Fitting a minibinder to an aminoglycoside phosphotransferase domain

The target, an aminoglycoside phosphotransferase domain-containing protein from Candidatus Yanofskybacteria: MLNKEYAKIKKQIIAWSKKYDKTLVHGDFNPANILVDKNTLAIIDFEGTHRGDRLMDVANLCSYVSILLNKSGVDNKKISKIEKGLISSYEKATKKQLNVKEAERFLVYKKYFTLVFRAYELVWG

The starting binder, 65 residues long: MARSEREALPLVDVLDRAVERIAKGKGKSPDVEKELQKIMVAFYKAQDQLDEKDEVPDVIYVPME

Here is the predicted structure of the unmutated complex.
Amino acid sequence: MLNKEYAKIKKQIIAWSKKYDKTLVHGDFNPANILVDKNTLAIIDFEGTHRGDRLMDVANLCSYVSILLNKSGVDNKKISKIEKGLISSYEKATKKQLNVKEAERFLVYKKYFTLVFRAYELVWG
Amino acid sequence: MARSEREALPLVDVLDRAVERIAKGKGKSPDVEKELQKIMVAFYKAQDQLDEKDEVPDVIYVPME
């Protein structure tokens, strides 16, 4: 089950890469590679930097937060509301709303990271 | 300035604390949600700075508002 869904999503992401992988991205926006010092973020470990889709890094962070909320017992309706708030804050910062195609990609990227994180959860416990 | 090695915290620890506060508290949830939103905005600023670079940086610093 996980392998089938993962393979389908990966195939979609690869198909999109030719069109949408246009900017330099960190490539490993793992919260462990980000430090908070007072009111400043310090992003480190750029060894994986490559051309990619900025929305993947956004989806990575959103999926991480949503999974933590779920594990802590927060209900799905509240998780969805918090997630919408995060997306709205990103849209405000970029000064544009996600268009239909960007929203579609975001949802697929989020599902991808959710599957990855669930695989780690099953292994780590 | 830094009194200890703990002045810079990994984002994982910041997120864990924020999520715990949301899960346990009713009255502070909107404030914590705003803190998470500030992190997202700083995240965008880091993306924007990276995209402007000619070379891969060693580090990017961005303020959280």

The binder's two helices lie against a largely hydrophobic target surface that includes P31, L68, I82, L86 and Y90, with charged R54 nearby. Its end segments pair with the target's backbone around V36 and L41 to I43.

All structures and binding outcomes here are computed, not measured. Each design modifies the incumbent, the best binder so far. Swapped residues belong to the binder, and the partners they touch belong to the target.

Problem: What does D51Y+V59I+M64S do to binding? D51 salt-bridges R54, V59 grazes the target around I44, and M64, in the tail, rests on N39 and L41.

Solution: Predicted binding falls. I59 gains packing, but Y51 loses the salt bridge and little S64 leaves L41. Those losses probably outweigh the gain.

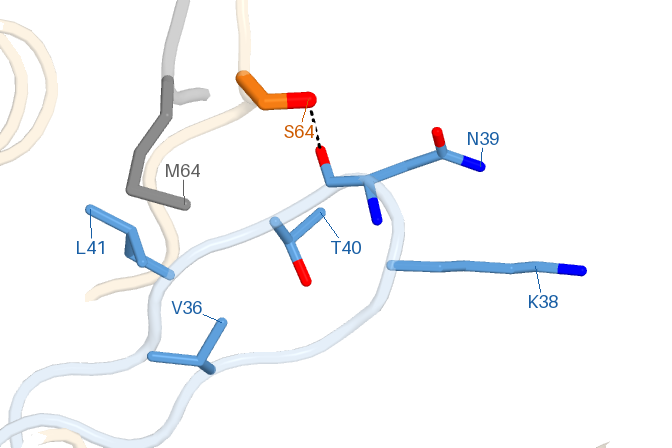
M64S near target N39 and L41, with the old side chain gray, the new one orange and target residues blue. Each close-up shows one of several predicted models, with close polar atoms joined by dashes; the text goes by what most predictions agree on, which may be fewer bonds.

Problem: Is I22V+S29N+L36M beneficial, detrimental or neutral? On the first helix, I22 touches L69 and I82. On the second, S29 hydrogen-bonds to K78 and L36 skims L86.

Solution: Detrimental, by prediction. M36 packs more extensively, but V22 trades both partners for V74 and N29 drops the hydrogen bond, either of which could hurt.

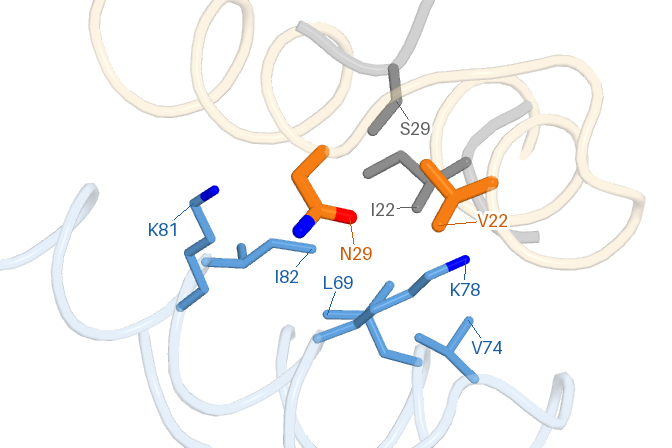
I22V and S29N near target L69, V74, K78 and I82.

Problem: Does V12K+Y44V+M64L bind less well than the incumbent? V12 touches P31, Y44 meets Y90, A93 and T94, and M64 lies on N39 and L41.

Solution: No, it is predicted to bind better and becomes the incumbent. K12 and V44 keep their partners, suggesting that position 44 needs no large ring, while L64 adds T40. No swap can claim sole credit.

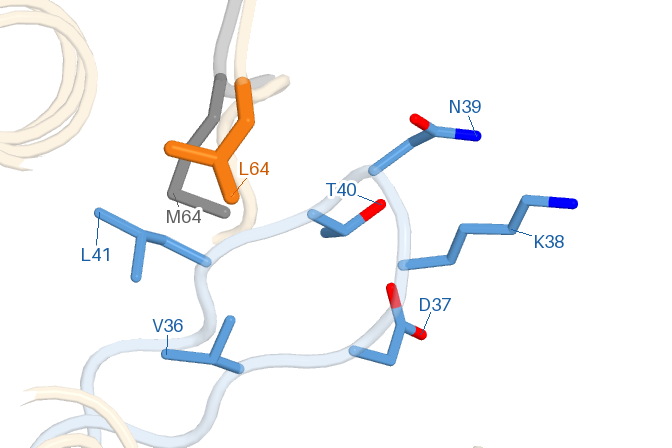
M64L beside target N39, T40 and L41.

Problem: Should we worry about Q47R+D58P+L64F? Q47, on the second helix, hydrogen-bonds to R54. D58 hardly reaches the target, and L64 covers N39 to L41.

Solution: Yes, binding is predicted to worsen. F64 reaches V36 and R47 salt-bridges D57, but R47 also puts positive charge beside R54, a plausible penalty.

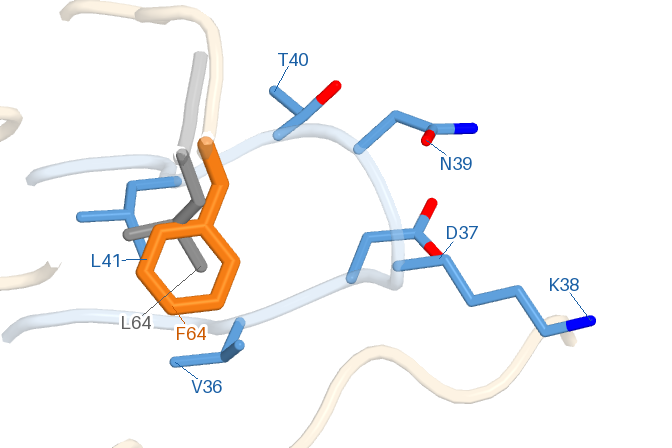
L64F near target V36, N39, T40 and L41.

Problem: Would E5M+D51Q improve on the incumbent? E5, in the opening loop, has no lasting partner, and D51 rests on T23.

Solution: No, it is modelled as a lateral move, so the incumbent stays. M5 spreads over L35, V36, D37, T40 and A42, while Q51 shifts to L24's backbone. A gain and a loss may be cancelling.

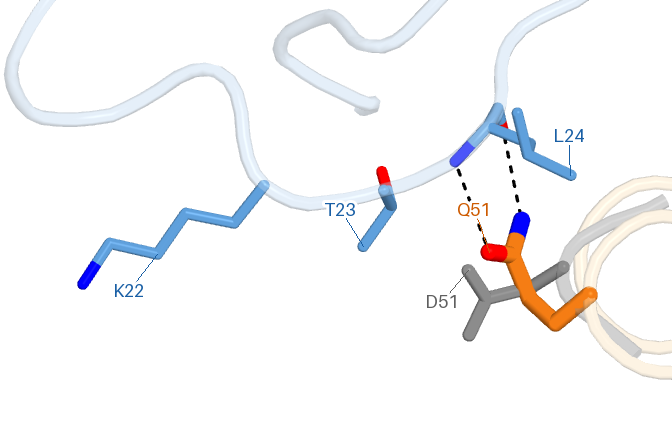
D51Q beside target T23 and L24.

Problem: Does binding get better or worse with L9F+I22E+Y61R? L9 makes a backbone bond with V36, I22 touches L69 and I82, and Y61, on the binder's strand, covers T40 and A42.

Solution: Worse, the prediction says. E22 salt-bridges K78 but leaves its hydrophobic partners, and R61 loses T40. The new charge pair apparently cannot repay the lost packing.

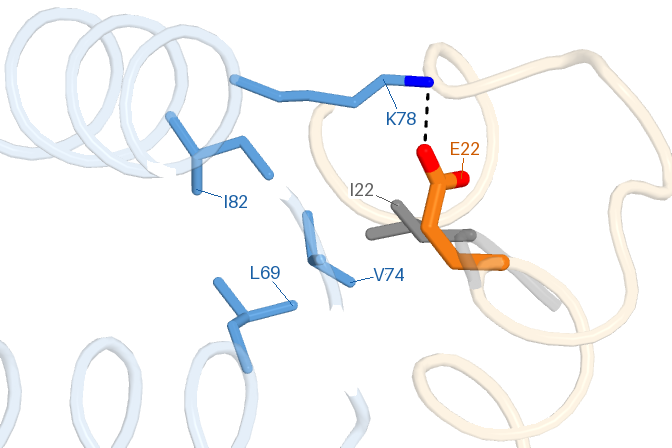
I22E near target L69, V74, K78 and I82.

Problem: How does A2L+L9V+V32F affect binding? A2 and the second helix's V32 have no stable contacts, while L9 bonds to V36's backbone.

Solution: Predicted binding improves, giving a new incumbent. V9 keeps the backbone bond, F32 reaches I82, and binder D16 gains a hydrogen bond to Y64. The ring's hydrophobic contact may help, though its effect is not isolated.

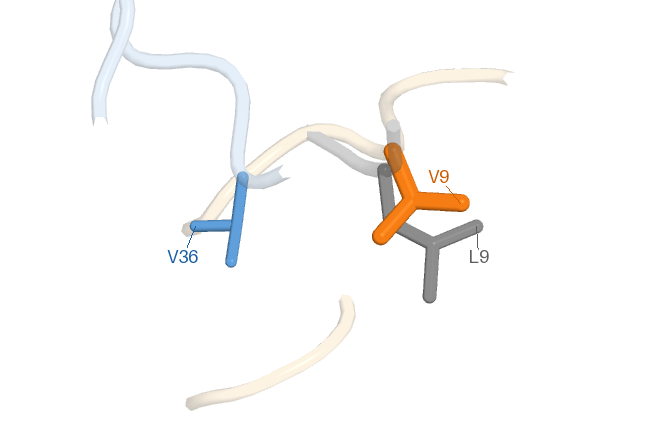
L9V beside target V36.

Problem: Which label fits K12W+Q47I+D58S: beneficial, detrimental or neutral? K12 sits on P31 and A32, Q47 hydrogen-bonds to R54 and Y90, and D58 grazes the target.

Solution: Strongly detrimental, as computed. W12 adds Y64, but its backbone bond to P31 disappears, as does binder D16's bond to Y64. I47 cannot replace glutamine's hydrogen bonds, which likely contributes.

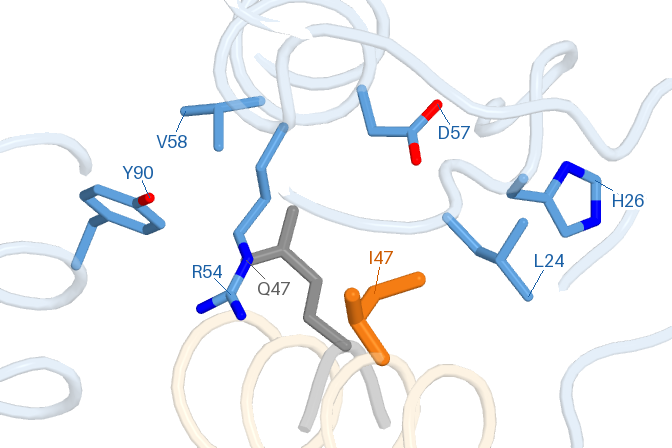
Q47I near target R54, D57 and Y90.

Problem: Is E5R+M40Q+I60V a weaker binder than the incumbent? E5 has no steady partner, M40 nestles against L86, S89 and Y90, and I60 pairs with I43 and touches F46.

Solution: Yes, it is predicted to be weaker. R5 only brushes K38, and V60 keeps its contacts. Q40 bonds to L86's backbone but stops packing on L86 and Y90, so a polar amide probably suits this greasy patch poorly.

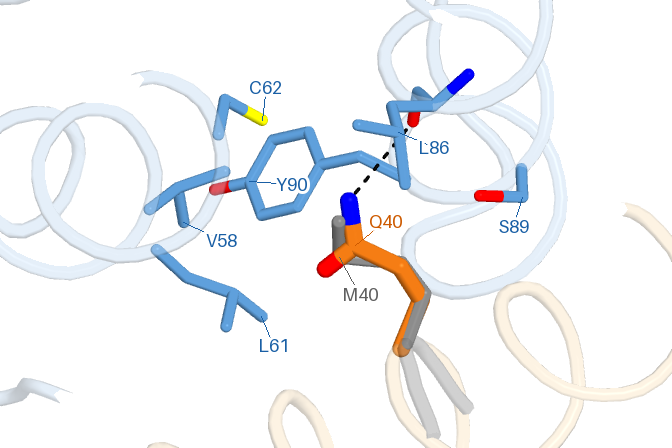
M40Q near target L86, S89 and Y90.

Problem: Might E5M+V41N wreck binding? E5 is still unengaged, and V41, on the second helix, just brushes A93.

Solution: No, it should enhance predicted binding, and it takes over as incumbent. M5 again lies across L35 to D37, T40 and A42, while N41 stays peripheral. Methionine's packing is the likelier cause, although it brought no net gain alongside D51Q.

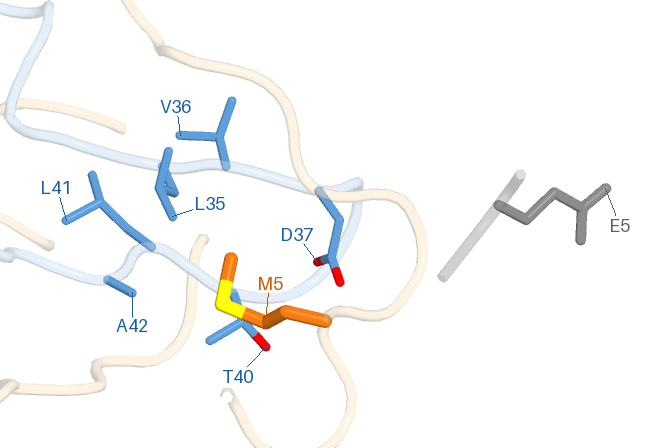
E5M near target L35, V36, D37, T40 and A42, with the old binder laid onto the new pose.

Problem: Would A23R+I39V+Y61V be an upgrade? A23 touches S72, I39 skims L41, and Y61 covers T40 and A42.

Solution: No, it is a large predicted setback. R23 and V39 keep similar contacts, but V61 hardly reaches its partners, and binder M5 loses V36, D37 and A42. The tyrosine may support packing beyond its own.

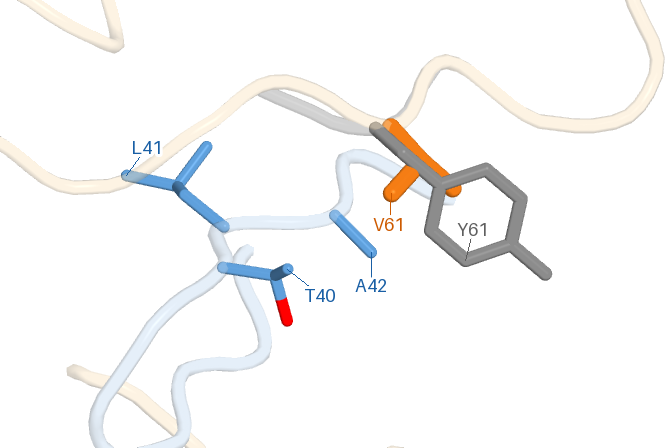
Y61V beside target T40, L41 and A42.

Problem: Which way does K28S+A46G+V59A move binding? K28 has no regular partner, A46 touches I43, and V59 grazes that same stretch.

Solution: Neither way, by prediction, and the incumbent stays. G46 loosens from I43, while S28 and A59 change little. These side chains seem to contribute only modestly.

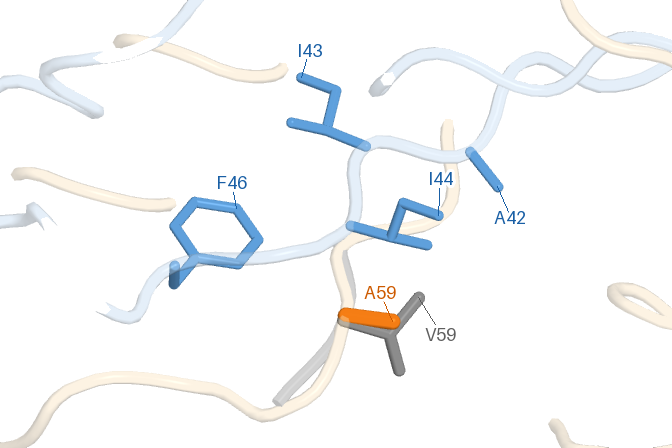
V59A near target A42, I43, I44 and F46.

Problem: What follows from A23S+F32W+V62N? A23 touches S72, F32 rests on I82, and V62 both packs against L41 and bonds to its backbone.

Solution: Reduced binding is predicted. S23 holds its contact, but W32 scarcely meets I82 and N62 keeps only the backbone bond. Lost hydrophobic packing at either spot could explain it.

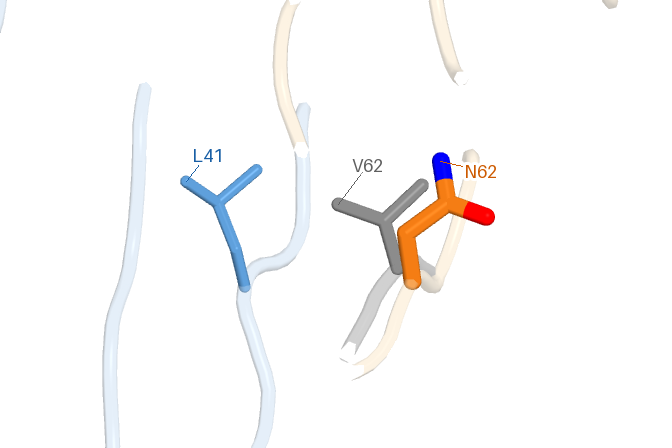
V62N beside target L41.

Problem: Does R6K+I22V count as beneficial, detrimental or neutral? R6 has no lasting contact, and I22 now rests on V74.

Solution: Detrimental, in the model. K6 stays unengaged, while V22 leaves V74 for K78. With so conservative a companion swap, shortening the isoleucine is the main suspect.

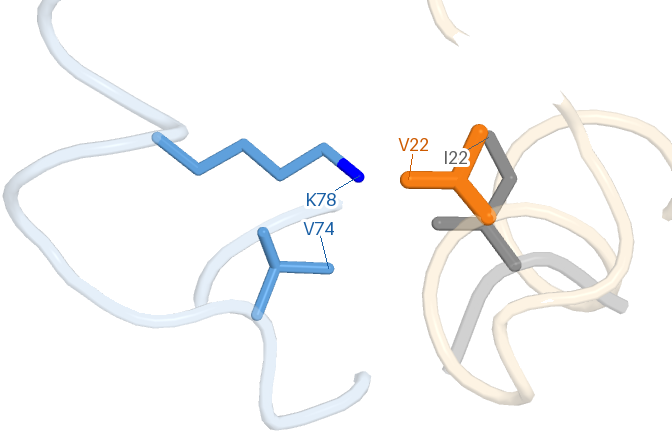
I22V near target V74 and K78.

Problem: Does E33D+L36Y+K53L bind less well? E33 salt-bridges K81 and touches I82, L36 now packs against V65 and L86, and K53 skims L24.

Solution: Yes, less well, as predicted. D33 loses its contacts and Y36 merely brushes S89, while L53 changes little. Aspartate is probably too short, and tyrosine too bulky for leucine's spot.

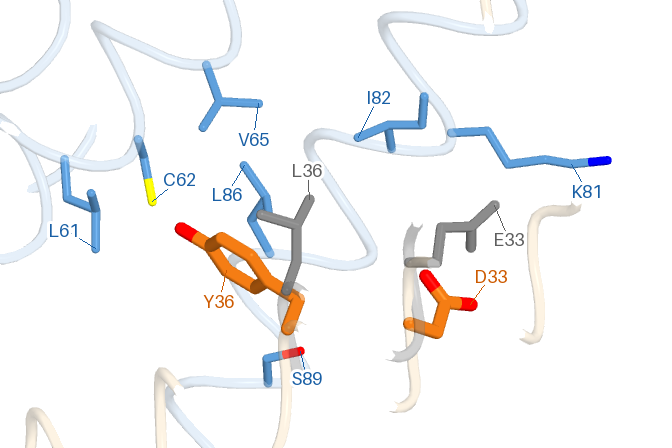
L36Y and E33D near target V65, K81, I82, L86 and S89.

Problem: Is P10R+D58E cause for concern? P10, just before the first helix, touches L35, and D58 grazes I43 to F46.

Solution: No, predicted binding is about the same, and the incumbent remains. R10 exchanges packing for a hydrogen bond to A32's backbone, perhaps an even trade. E58 stays peripheral.

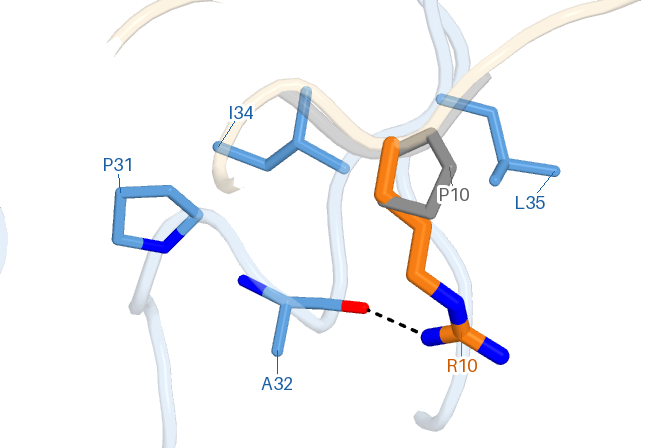
P10R near target A32 and L35.

Problem: Would S4L+E33M+N41G beat the incumbent? S4 brushes D37, E33 engages K81 and I82, and N41 skims A93.

Solution: No, it is a computed draw. L4 and G41 contribute little contact. M33 forfeits the salt bridge but packs on I82 and G85, suggesting that reach matters more than charge here.

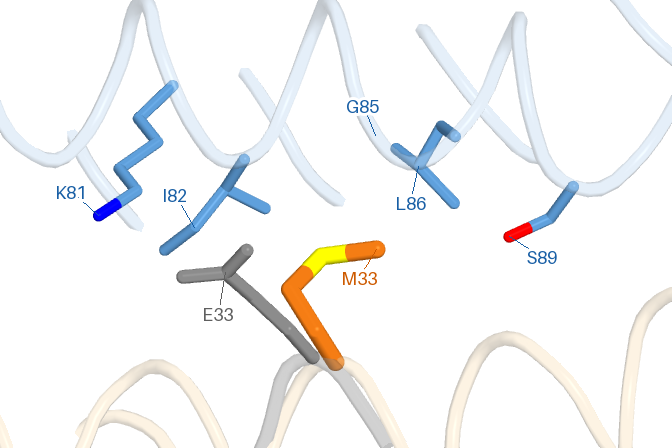
E33M near target K81, I82 and G85.

The best design overall carries V12K+Y44V+M64L, A2L+L9V+V32F and E5M+V41N. It is predicted to bind far better than the start, with a confidently modelled interface: MLRSMREAVPLKDVLDRAVERIAKGKGKSPDFEKELQKIMNAFVKAQDQLDEKDEVPDVIYVPLE

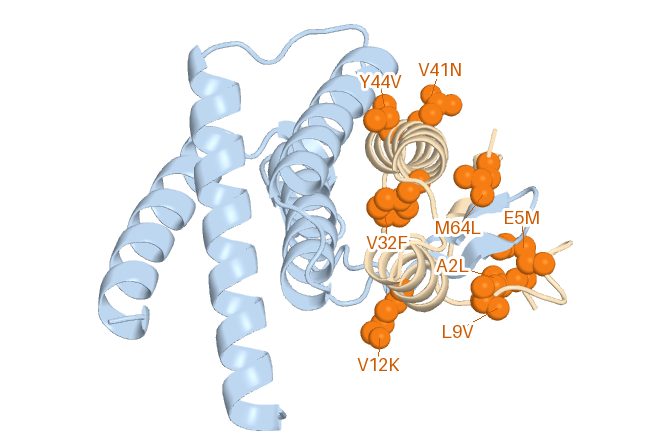
The final complex, with the target pale blue, the binder pale orange and side chains that differ from the start as orange spheres.

The predictions favor a broad hydrophobic fit, though grouped swaps make each preference an inference. On the binder's helices, that means isoleucine at 22, phenylalanine at 32, leucine at 36 and methionine at 40, facing target V74, I82, V65 and L86. Position 33 prefers a long side chain, and valine suffices at 44. Binder L11, F43 and L50 also pack throughout, but go untested.

At the ends, the models favor methionine at 5, tyrosine at 61, valine at 62 and leucine at 64, covering the target from L35 to A42 alongside the backbone pairing. Target R54 appears to want neutral, hydrogen-bonding glutamine at binder 47, with acidic D48 and D51 nearby. Binder positions 10, 41 and 59 look tolerant. Avoid positive charge beside R54, polar replacements at 22, 40 or 62, shrinking 22, 33 or 61, and oversized rings at 32 or 36.